Student: The target is a DUF86 domain-containing protein from Bacteria, and the binder is a minibinder of 86 residues.
Target sequence: MDNEVVLNKLESLRRCLNRIQSKTPESYELLANDYDLQDIIVLNLERAIQTCVDIALHIISTQEINVPDTMSKAFFALTNAGLLNQETAERMAKAVGFRNTAVHAYQELDWQIIYSIITLRLDDFKAFAKQMYDLMEQQQPDKP
Starting binder sequence: DDDDDDLWEAAVRPRNSEVHRRWFEIGRRLERRFFAEFGRTRDPEARRRLIERYNRLYDRLAEYARRSGGRDAEREMRRFLREEAR

Here is the predicted structure of the unmutated complex.
Amino acid sequence: MDNEVVLNKLESLRRCLNRIQSKTPESYELLANDYDLQDIIVLNLERAIQTCVDIALHIISTQEINVPDTMSKAFFALTNAGLLNQETAERMAKAVGFRNTAVHAYQELDWQIIYSIITLRLDDFKAFAKQMYDLMEQQQPDKP
Amino acid sequence: DDDDDDLWEAAVRPRNSEVHRRWFEIGRRLERRFFAEFGRTRDPEARRRLIERYNRLYDRLAEYARRSGGRDAEREMRRFLREEAR
Repeated sequence: MDNEVVLNKLESLRRCLNRIQSKTPESYELLANDYDLQDIIVLNLERAIQTCVDIALHIISTQEINVPDTMSKAFFALTNAGLLNQETAERMAKAVGFRNTAVHAYQELDWQIIYSIITLRLDDFKAFAKQMYDLMEQQQPDKP
Repeated sequence: DDDDDDLWEAAVRPRNSEVHRRWFEIGRRLERRFFAEFGRTRDPEARRRLIERYNRLYDRLAEYARRSGGRDAEREMRRFLREEAR
């Protein structure tokens, strides 16, 4: 039961990442000059980040892990419990910082930085997802 | 290449300003309330509902912050906080 919630959220994350990749234009200039692409990409980045936070919070709620006091620290709570490596937790915590800023500074986003994120940093999400997927498999050795 | 190593971090340093800091503080307040309630609630289903409620509140915060566009930000913050208190 609990693993199905995490697995469903991992599928939602995969869809967000696929949408970002499918909409990533071939150049920074194309992104900087297309308000519709900007909206699609930022929405899916924010959604991907929130989905990762939701996964972490769900695991914390079901495995008696110490409750953090910020969303960014949810990933470090997983690391302290031995469930997520330190480098991935650091990258995910920084992604939360981006989401917290982007929410109220959308019109001041640096689209060159955003373009670099969507071309160079989506692997941060994939590393998180792989570790969460491997965790779920370890906790269901007798189930398909 | 050195700048690419901390892209997430570079994106979190807006060049402004009092309005952005105040919205960030409102978000932090919601986060503190969430974790206080999360810590008091042991039932996994109740915790799942808290997560969903926080996500809805955060989406509304984002909508109000975007809608203000920096203009009348104080008014939109007050509207958000008044509605959140209900």
What is this target, and where does the binder sit on it?

Tutor: DUF marks a family named as a domain of unknown function. The site is mostly helical. One stretch is greasy, with the target's L57, I60 and M71 beside a loop, V67 to T70. Another centers on F98, I113 and I117, with K94 close by. Between them lie polar N100 and H104, and acidic E108 is in a nearby loop. The binder's helix 1 covers the F98 region, helix 2 runs from H104 to the V67 loop, and helix 3 adds contacts to Q50, D54 and V103. All of this, structures and outcomes alike, is computed, not measured.

Student: Start with the mutant R15E, R28M, F34Y, N55Q. How does it compare with the starting design, our first incumbent?

Tutor: It is predicted to destabilize the complex strongly, so the incumbent stays. In the loop after helix 1, R15 lies near the target's E108; E15 puts a second negative charge there, a likely source of repulsion. On helix 2, F34 rests against L57 and M71, and Y34 loses both, while M28 gains no steady contact. On helix 3, Q55 still touches Q50 and hydrogen-bonds D54, but loses N55's hydrogen bond to Q50. The four edits come together, so the blame can't be divided.

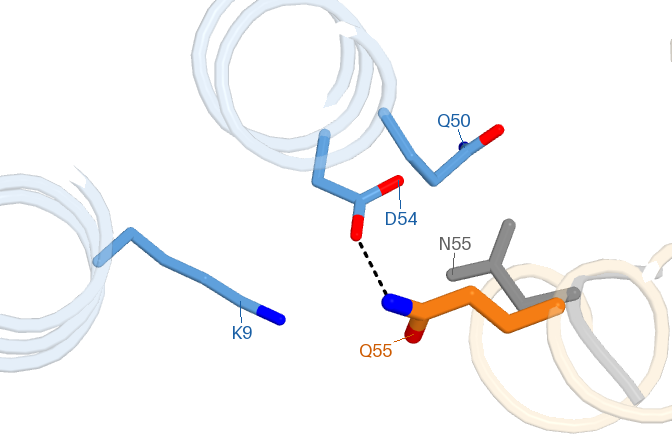
Close-up of N55Q near the target's K9, Q50 and D54, with the old side chain gray, the new one orange and the target's residues blue. Here and below, any dashes link polar atoms that lie close in one sampled model; the discussion ignores those that don't recur across predictions.

Student: Next, V12T, H20F and F35L, on the same incumbent?

Tutor: Binding is predicted to stay about level, and the incumbent is kept. T12, in the loop, still touches G97 and F98 and adds hydrogen bonds to the F98 backbone and to T101. On helix 2, F20 gives up H20's hydrogen bonds to H104 and E108 but lies against T101, H104 and A105. L35 keeps D69, T70 and M71 while losing L57 and P68. Gains and losses may simply cancel.

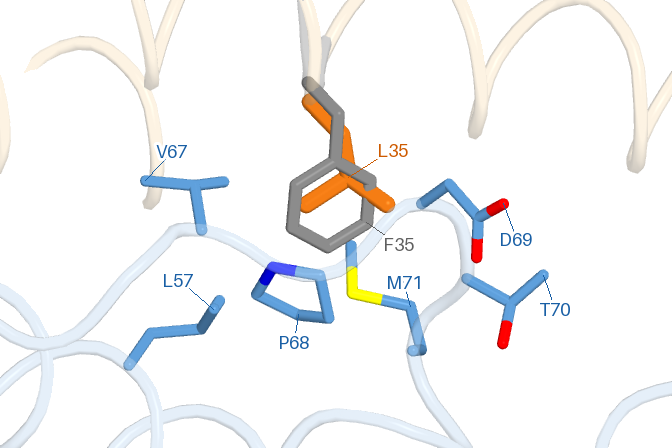
Close-up of F35L, with the target's L57, V67, P68, D69, T70 and M71.

Student: What about D6T, F35D, F38W and A65K?

Tutor: This mutant is predicted to weaken binding severely, and the incumbent remains. The prediction settles on no trustworthy placement, so the new contacts can't be read. Before the edits, F35 nestles among L57, P68, D69, T70 and M71, F38 meets I60, S61 and V67, and A65 touches H104; D6 has no steady contact. A plausible problem is D35, which would bring a negative charge to a largely greasy patch that already holds the target's D69. W38 and K65 can't be judged separately.

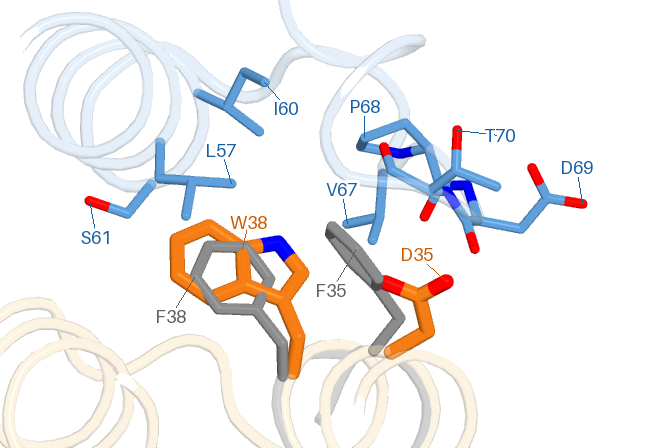
Close-up of F35D and F38W, the variant laid onto the earlier design's pose, with the target's L57, I60, S61, V67, P68, D69 and T70.

Student: And A11V, V12D, R66E?

Tutor: The complex is predicted to be plainly destabilized, so nothing is carried forward. V11, on helix 1, actually gains: it keeps F98, adds I113 and I117, and its backbone hydrogen-bonds T101. D12 keeps G97 but loses F98, perhaps because a charged side chain suits that aromatic ring less well than valine does. On helix 3, R66 only grazes V103, and E66 has no steady contact. More contact at position 11 doesn't rescue the set.

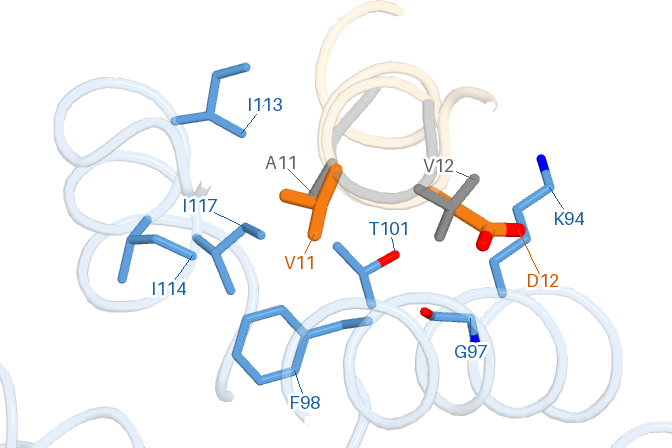
Close-up of A11V and V12D, with the target's K94, G97, F98, T101, I113, I114 and I117.

Student: Now F24I, E31Y and D59T. Does the incumbent change?

Tutor: No; this mutant is predicted to weaken binding by a large margin. Both contact-making edits are on helix 2. E31 touches T70 and M71 and hydrogen-bonds the M71 backbone; Y31 keeps only the M71 contact. I24 trades N100 for T101 and H104. Position 59, on helix 3, has no steady contact before or after, yet nearby Y54 loses M71. The lost hydrogen bond may matter, though the edits aren't tested apart.

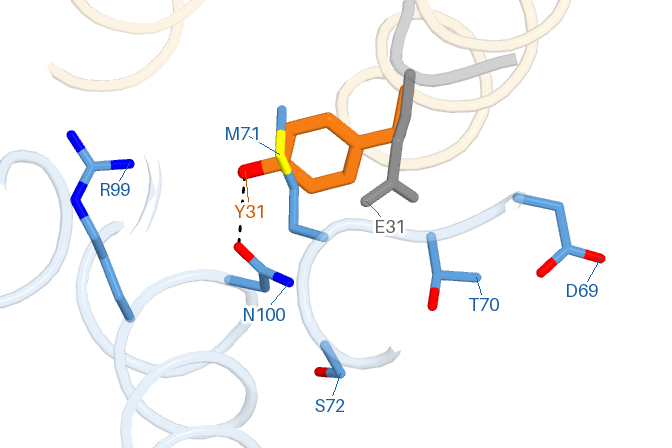
Close-up of E31Y, with the target's D69, T70, M71, S72, R99 and N100.

Student: How do R28H, F34L, R47V and Y54R fare together?

Tutor: Badly: they are predicted to destabilize the complex strongly, and the incumbent holds. Again no reliable placement emerges, so only the old contacts are informative. F34 and Y54, from helices 2 and 3, both rest on M71, with F34 also reaching L57. R47 touches S61, and R28 merely skims T70. Swapping an aromatic ring for a charged arginine against M71 is a likely weakness, but it isn't isolated here.

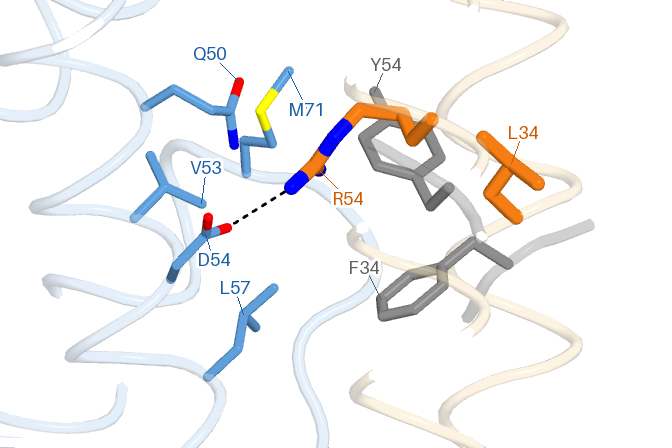
Close-up of Y54R and F34L, with the target's Q50, V53, D54, L57 and M71.

Student: Then F24Y, G39R, R48D?

Tutor: Binding is predicted to strengthen clearly, so this mutant becomes the incumbent, and all three edits are carried forward. On helix 2, Y24 keeps N100 and adds H104, while R39 leans on V67 and hydrogen-bonds the P68 backbone, where G39 hardly reaches. On helix 3, D48 gains a hydrogen bond to H58; R48 has no steady contact. Helix 1 shifts too: W8 gains L45 but loses R121 and its hydrogen bond to D124. The new polar contacts plausibly help, but their shares are unknown.

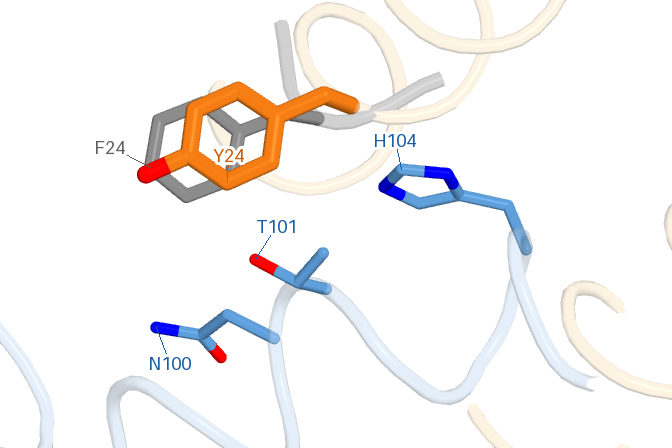
Close-up of F24Y, with the target's N100, T101 and H104.

Student: Against that new incumbent, what do V12F, P14F, R47Y and I51M do?

Tutor: They are predicted to weaken binding greatly, and the incumbent stays. In the loop, F12 holds F98 and T101 and gains G97, but loses A105, E108 and L109. F14 gives up T101 and A105 for a faint touch on E108. The bulk of two phenylalanines may fit this loop poorly. On helix 3, Y47 still meets S61 and M51 still meets D54 and L57, so the contacts there explain little.

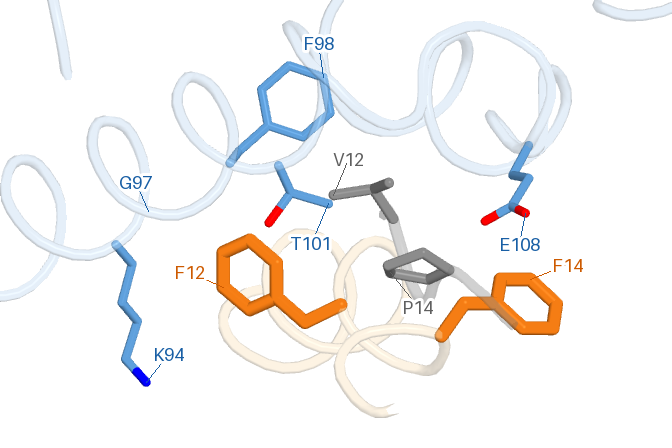
Close-up of V12F and P14F, the old binder laid onto the new pose, with the target's K94, G97, F98, T101 and E108.

Student: Three helix 3 edits next: R47S, E52Y, R66Y?

Tutor: They are predicted to leave binding essentially unchanged, so the incumbent is kept. S47 only brushes S61, where R47 makes firmer contact. Y52 loses a marginal approach to K9. R66 has a salt bridge with E46 and contact with Y106; Y66 loses the bridge and just grazes Y106 and Q107. Nearby, F38 gains L57, I60 and S61, which may offset those losses. In this combination, then, the salt bridge to E46 seems dispensable.

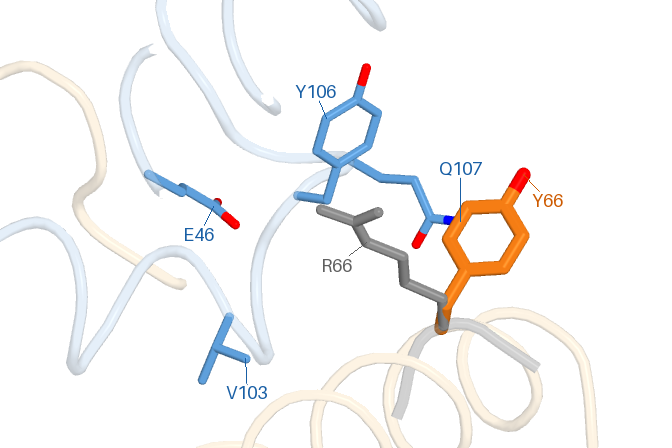
Close-up of R66Y, with the target's E46, V103, Y106 and Q107.

Student: What happens with F38Y, R39K, R47M and D48N?

Tutor: The complex is predicted to be plainly less stable, and the incumbent remains. Y38 looks good on paper: it keeps V67, adds L57, I60 and S61, and hydrogen-bonds the backbones of L57 and S61. K39 keeps V67 but loses R39's hydrogen bond to the P68 backbone, one possible cost. M47 still touches S61, and N48 still hydrogen-bonds H58. At helix 1, A11 loses I113 and its backbone bond to D110. The contact list alone doesn't settle the cause.

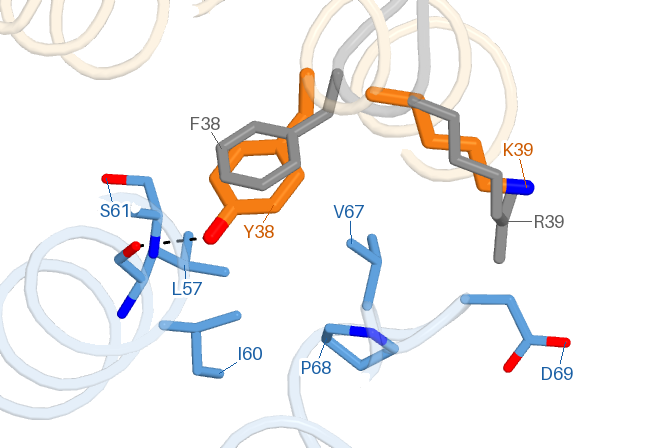
Close-up of F38Y and R39K, with the target's L57, I60, S61, V67, P68 and D69.

Student: And A11L, Y24I, R39Y, A62L?

Tutor: This mutant is predicted to weaken binding clearly, so the incumbent stands. I24 loses steady contact with N100 and H104, which fits the poor match of a purely greasy side chain to polar neighbors. Y39 keeps V67 without the hydrogen bond to P68. L11 adds I117 to F98, I113 and I114, but the backbone bond to D110 disappears. On helix 3, L62 swaps V103 for A102 and Y106. No single edit can be held responsible.

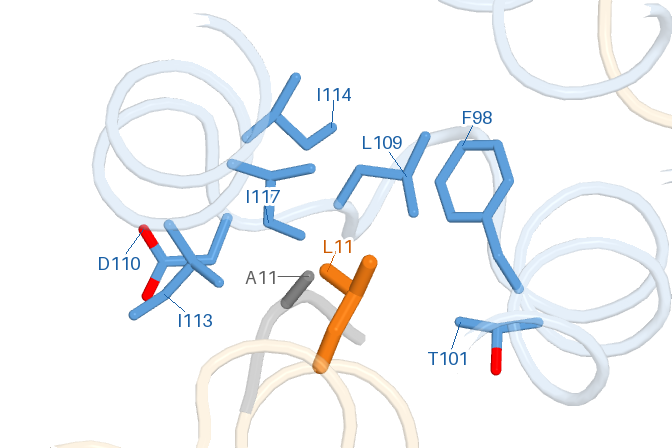
Close-up of A11L, with the target's F98, T101, L109, D110, I113, I114 and I117.

Student: Try A11I, R28K, N55T and R66F on the incumbent.

Tutor: The predicted effect is a plain destabilization, and the incumbent is retained. I11 hardly meets I113, whereas A11 touches F98, I113 and I114 and bonds D110 through its backbone. The extra size may crowd helix 1 away from the surface. K28 loses R28's contact and hydrogen bond with N100. T55 keeps the bond to D54 but not the one to Q50, and F66 exchanges the E46 salt bridge for contact with D39 and Y106.

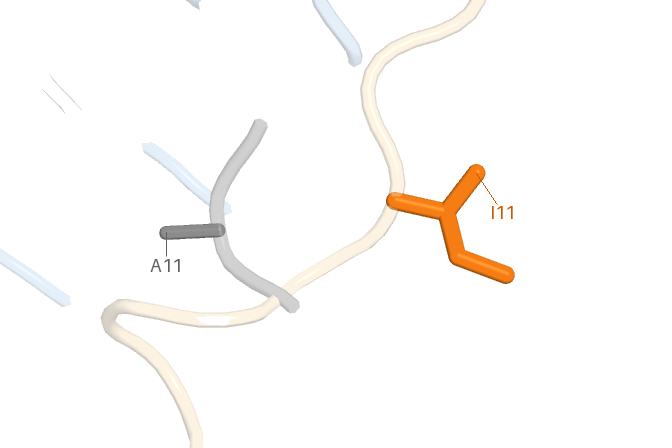
Close-up of A11I, the old binder laid onto the new pose, with no target residue close enough to be drawn.

Student: How about W8I, F35Y, P44R and N55H?

Tutor: A large loss of binding is predicted, and the incumbent stays. On helix 1, W8 spans L45, I49, K94, A95, F98, I117 and F125; I8 retains K94 alone. Losing that broad aromatic surface is a reasonable suspect. By contrast, Y35 keeps everything except V67, H55 repeats N55's contacts with Q50 and D54, and R44 even gains a salt bridge with D2. Still, the edits are tested only as a group.

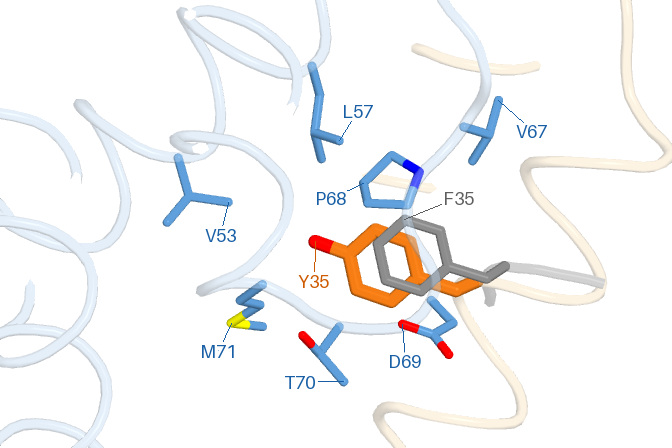
Close-up of F35Y, with the target's V53, L57, V67, P68, D69, T70 and M71.

Student: Now L7K, P14A, F34L, D48N?

Tutor: Binding is predicted to become plainly weaker, so the incumbent is unchanged. L7 touches I113, S116, I117 and R121 from helix 1; K7 keeps only S116. A positive charge suits the two isoleucines poorly and may be repelled by R121. A14 leaves T101 and A105 for E108, L34 loses L57 and nearly all of M71, and N48 loses the hydrogen bond to H58. Several contacts fade at once, so the damage can't be assigned.

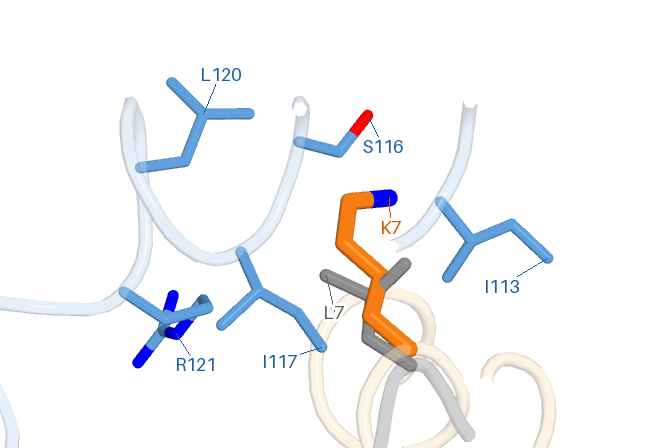
Close-up of L7K, with the target's I113, S116, I117, L120 and R121.

Student: Next is E31L, F35N, D48A.

Tutor: They are predicted to destabilize the complex severely, and the incumbent remains. There is no dependable placement, so the new contacts are unknown. At stake are E31's hydrogen bond to the M71 backbone, F35's broad contact from L57 through the V67 loop to M71, and D48's hydrogen bond to H58. Polar N35 is likely a poor substitute in that greasy patch, while L31 and A48 can't form the side-chain hydrogen bonds they replace.

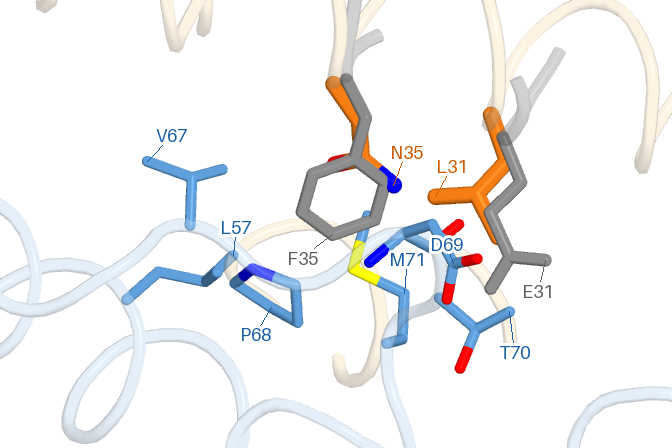
Close-up of F35N and E31L, the variant laid onto the earlier design's pose, with the target's L57, V67, P68, D69, T70 and M71.

Student: And W8Y, H20F, P44V, A65S?

Tutor: Together they are predicted to strengthen binding clearly, so this mutant replaces the incumbent. Y8 touches fewer residues than W8 but keeps K94, A95, F98 and I117. F20 gives up H20's hydrogen bond to the H104 backbone and adds T101 to H104 and A105. On helix 3, V44 settles against S61 and T62, where P44 hardly reaches, and S65 adds a hydrogen bond to H104. Better contact around H104 may help, but no edit is isolated.

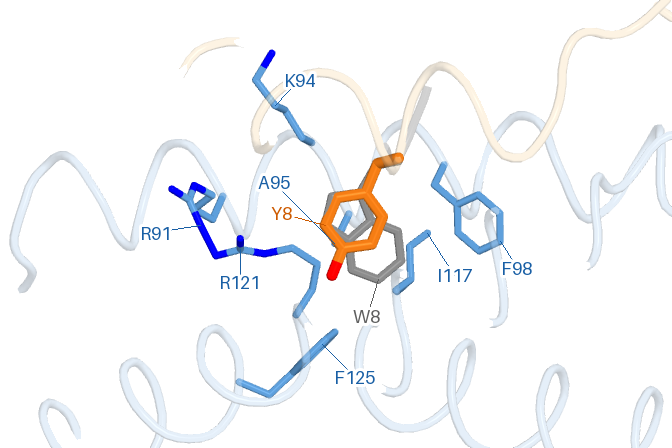
Close-up of W8Y, with the target's R91, K94, A95, F98, I117, R121 and F125.

Student: Which design is the overall best?

Tutor: That last mutant is, and it is predicted to bind better than the starting design. It carries F24Y, G39R and R48D plus W8Y, H20F, P44V and A65S.
Final binder sequence: DDDDDDLYEAAVRPRNSEVFRRWYEIGRRLERRFFAEFRRTRDVEARDRLIERYNRLYDRLAEYSRRSGGRDAEREMRRFLREEAR

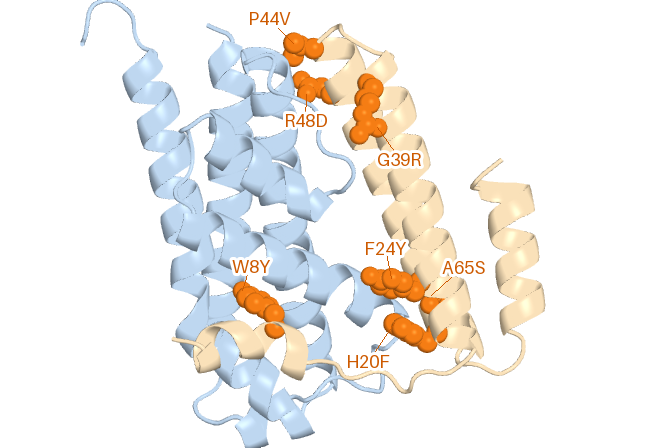
The whole final complex, with the target pale blue, the binder pale orange and the side chains that differ from the start shown as orange spheres.

Student: So what does this target want from a binder?

Tutor: Against the greasy patch of L57, V67 and M71, the predictions favor phenylalanine at 34 and 35. Leucine at 35 is tolerated in one set, but aspartate and asparagine there appear only in sets that fail badly. Beside it, they favor E31 for the M71 backbone, R39 for the P68 backbone and D48 for H58; every replacement tried at these three, once in place, comes in a weaker set.

Around F98, I113 and I117, they favor leucine at 7, an aromatic at 8 and small alanine at 11. Valine, leucine and isoleucine at 11 all sit in losing groups, even when they add contacts. In the loop, V12 and P14 look safer than phenylalanine, and R15 suits acidic E108.

Near N100 and H104, tyrosine at 24 is favored over isoleucine, while position 20 accepts histidine or phenylalanine. N55 is worth keeping for Q50 and D54, although its substitutes often preserve much of that contact. Positions 47 and 66 look more forgiving.

What to avoid, then, is charge in the greasy patches, an acid facing E108, bulk at 11 and the loss of well-placed hydrogen bonds. Most of these edits were tested in groups, so each lesson is a predicted tendency, not a proven rule.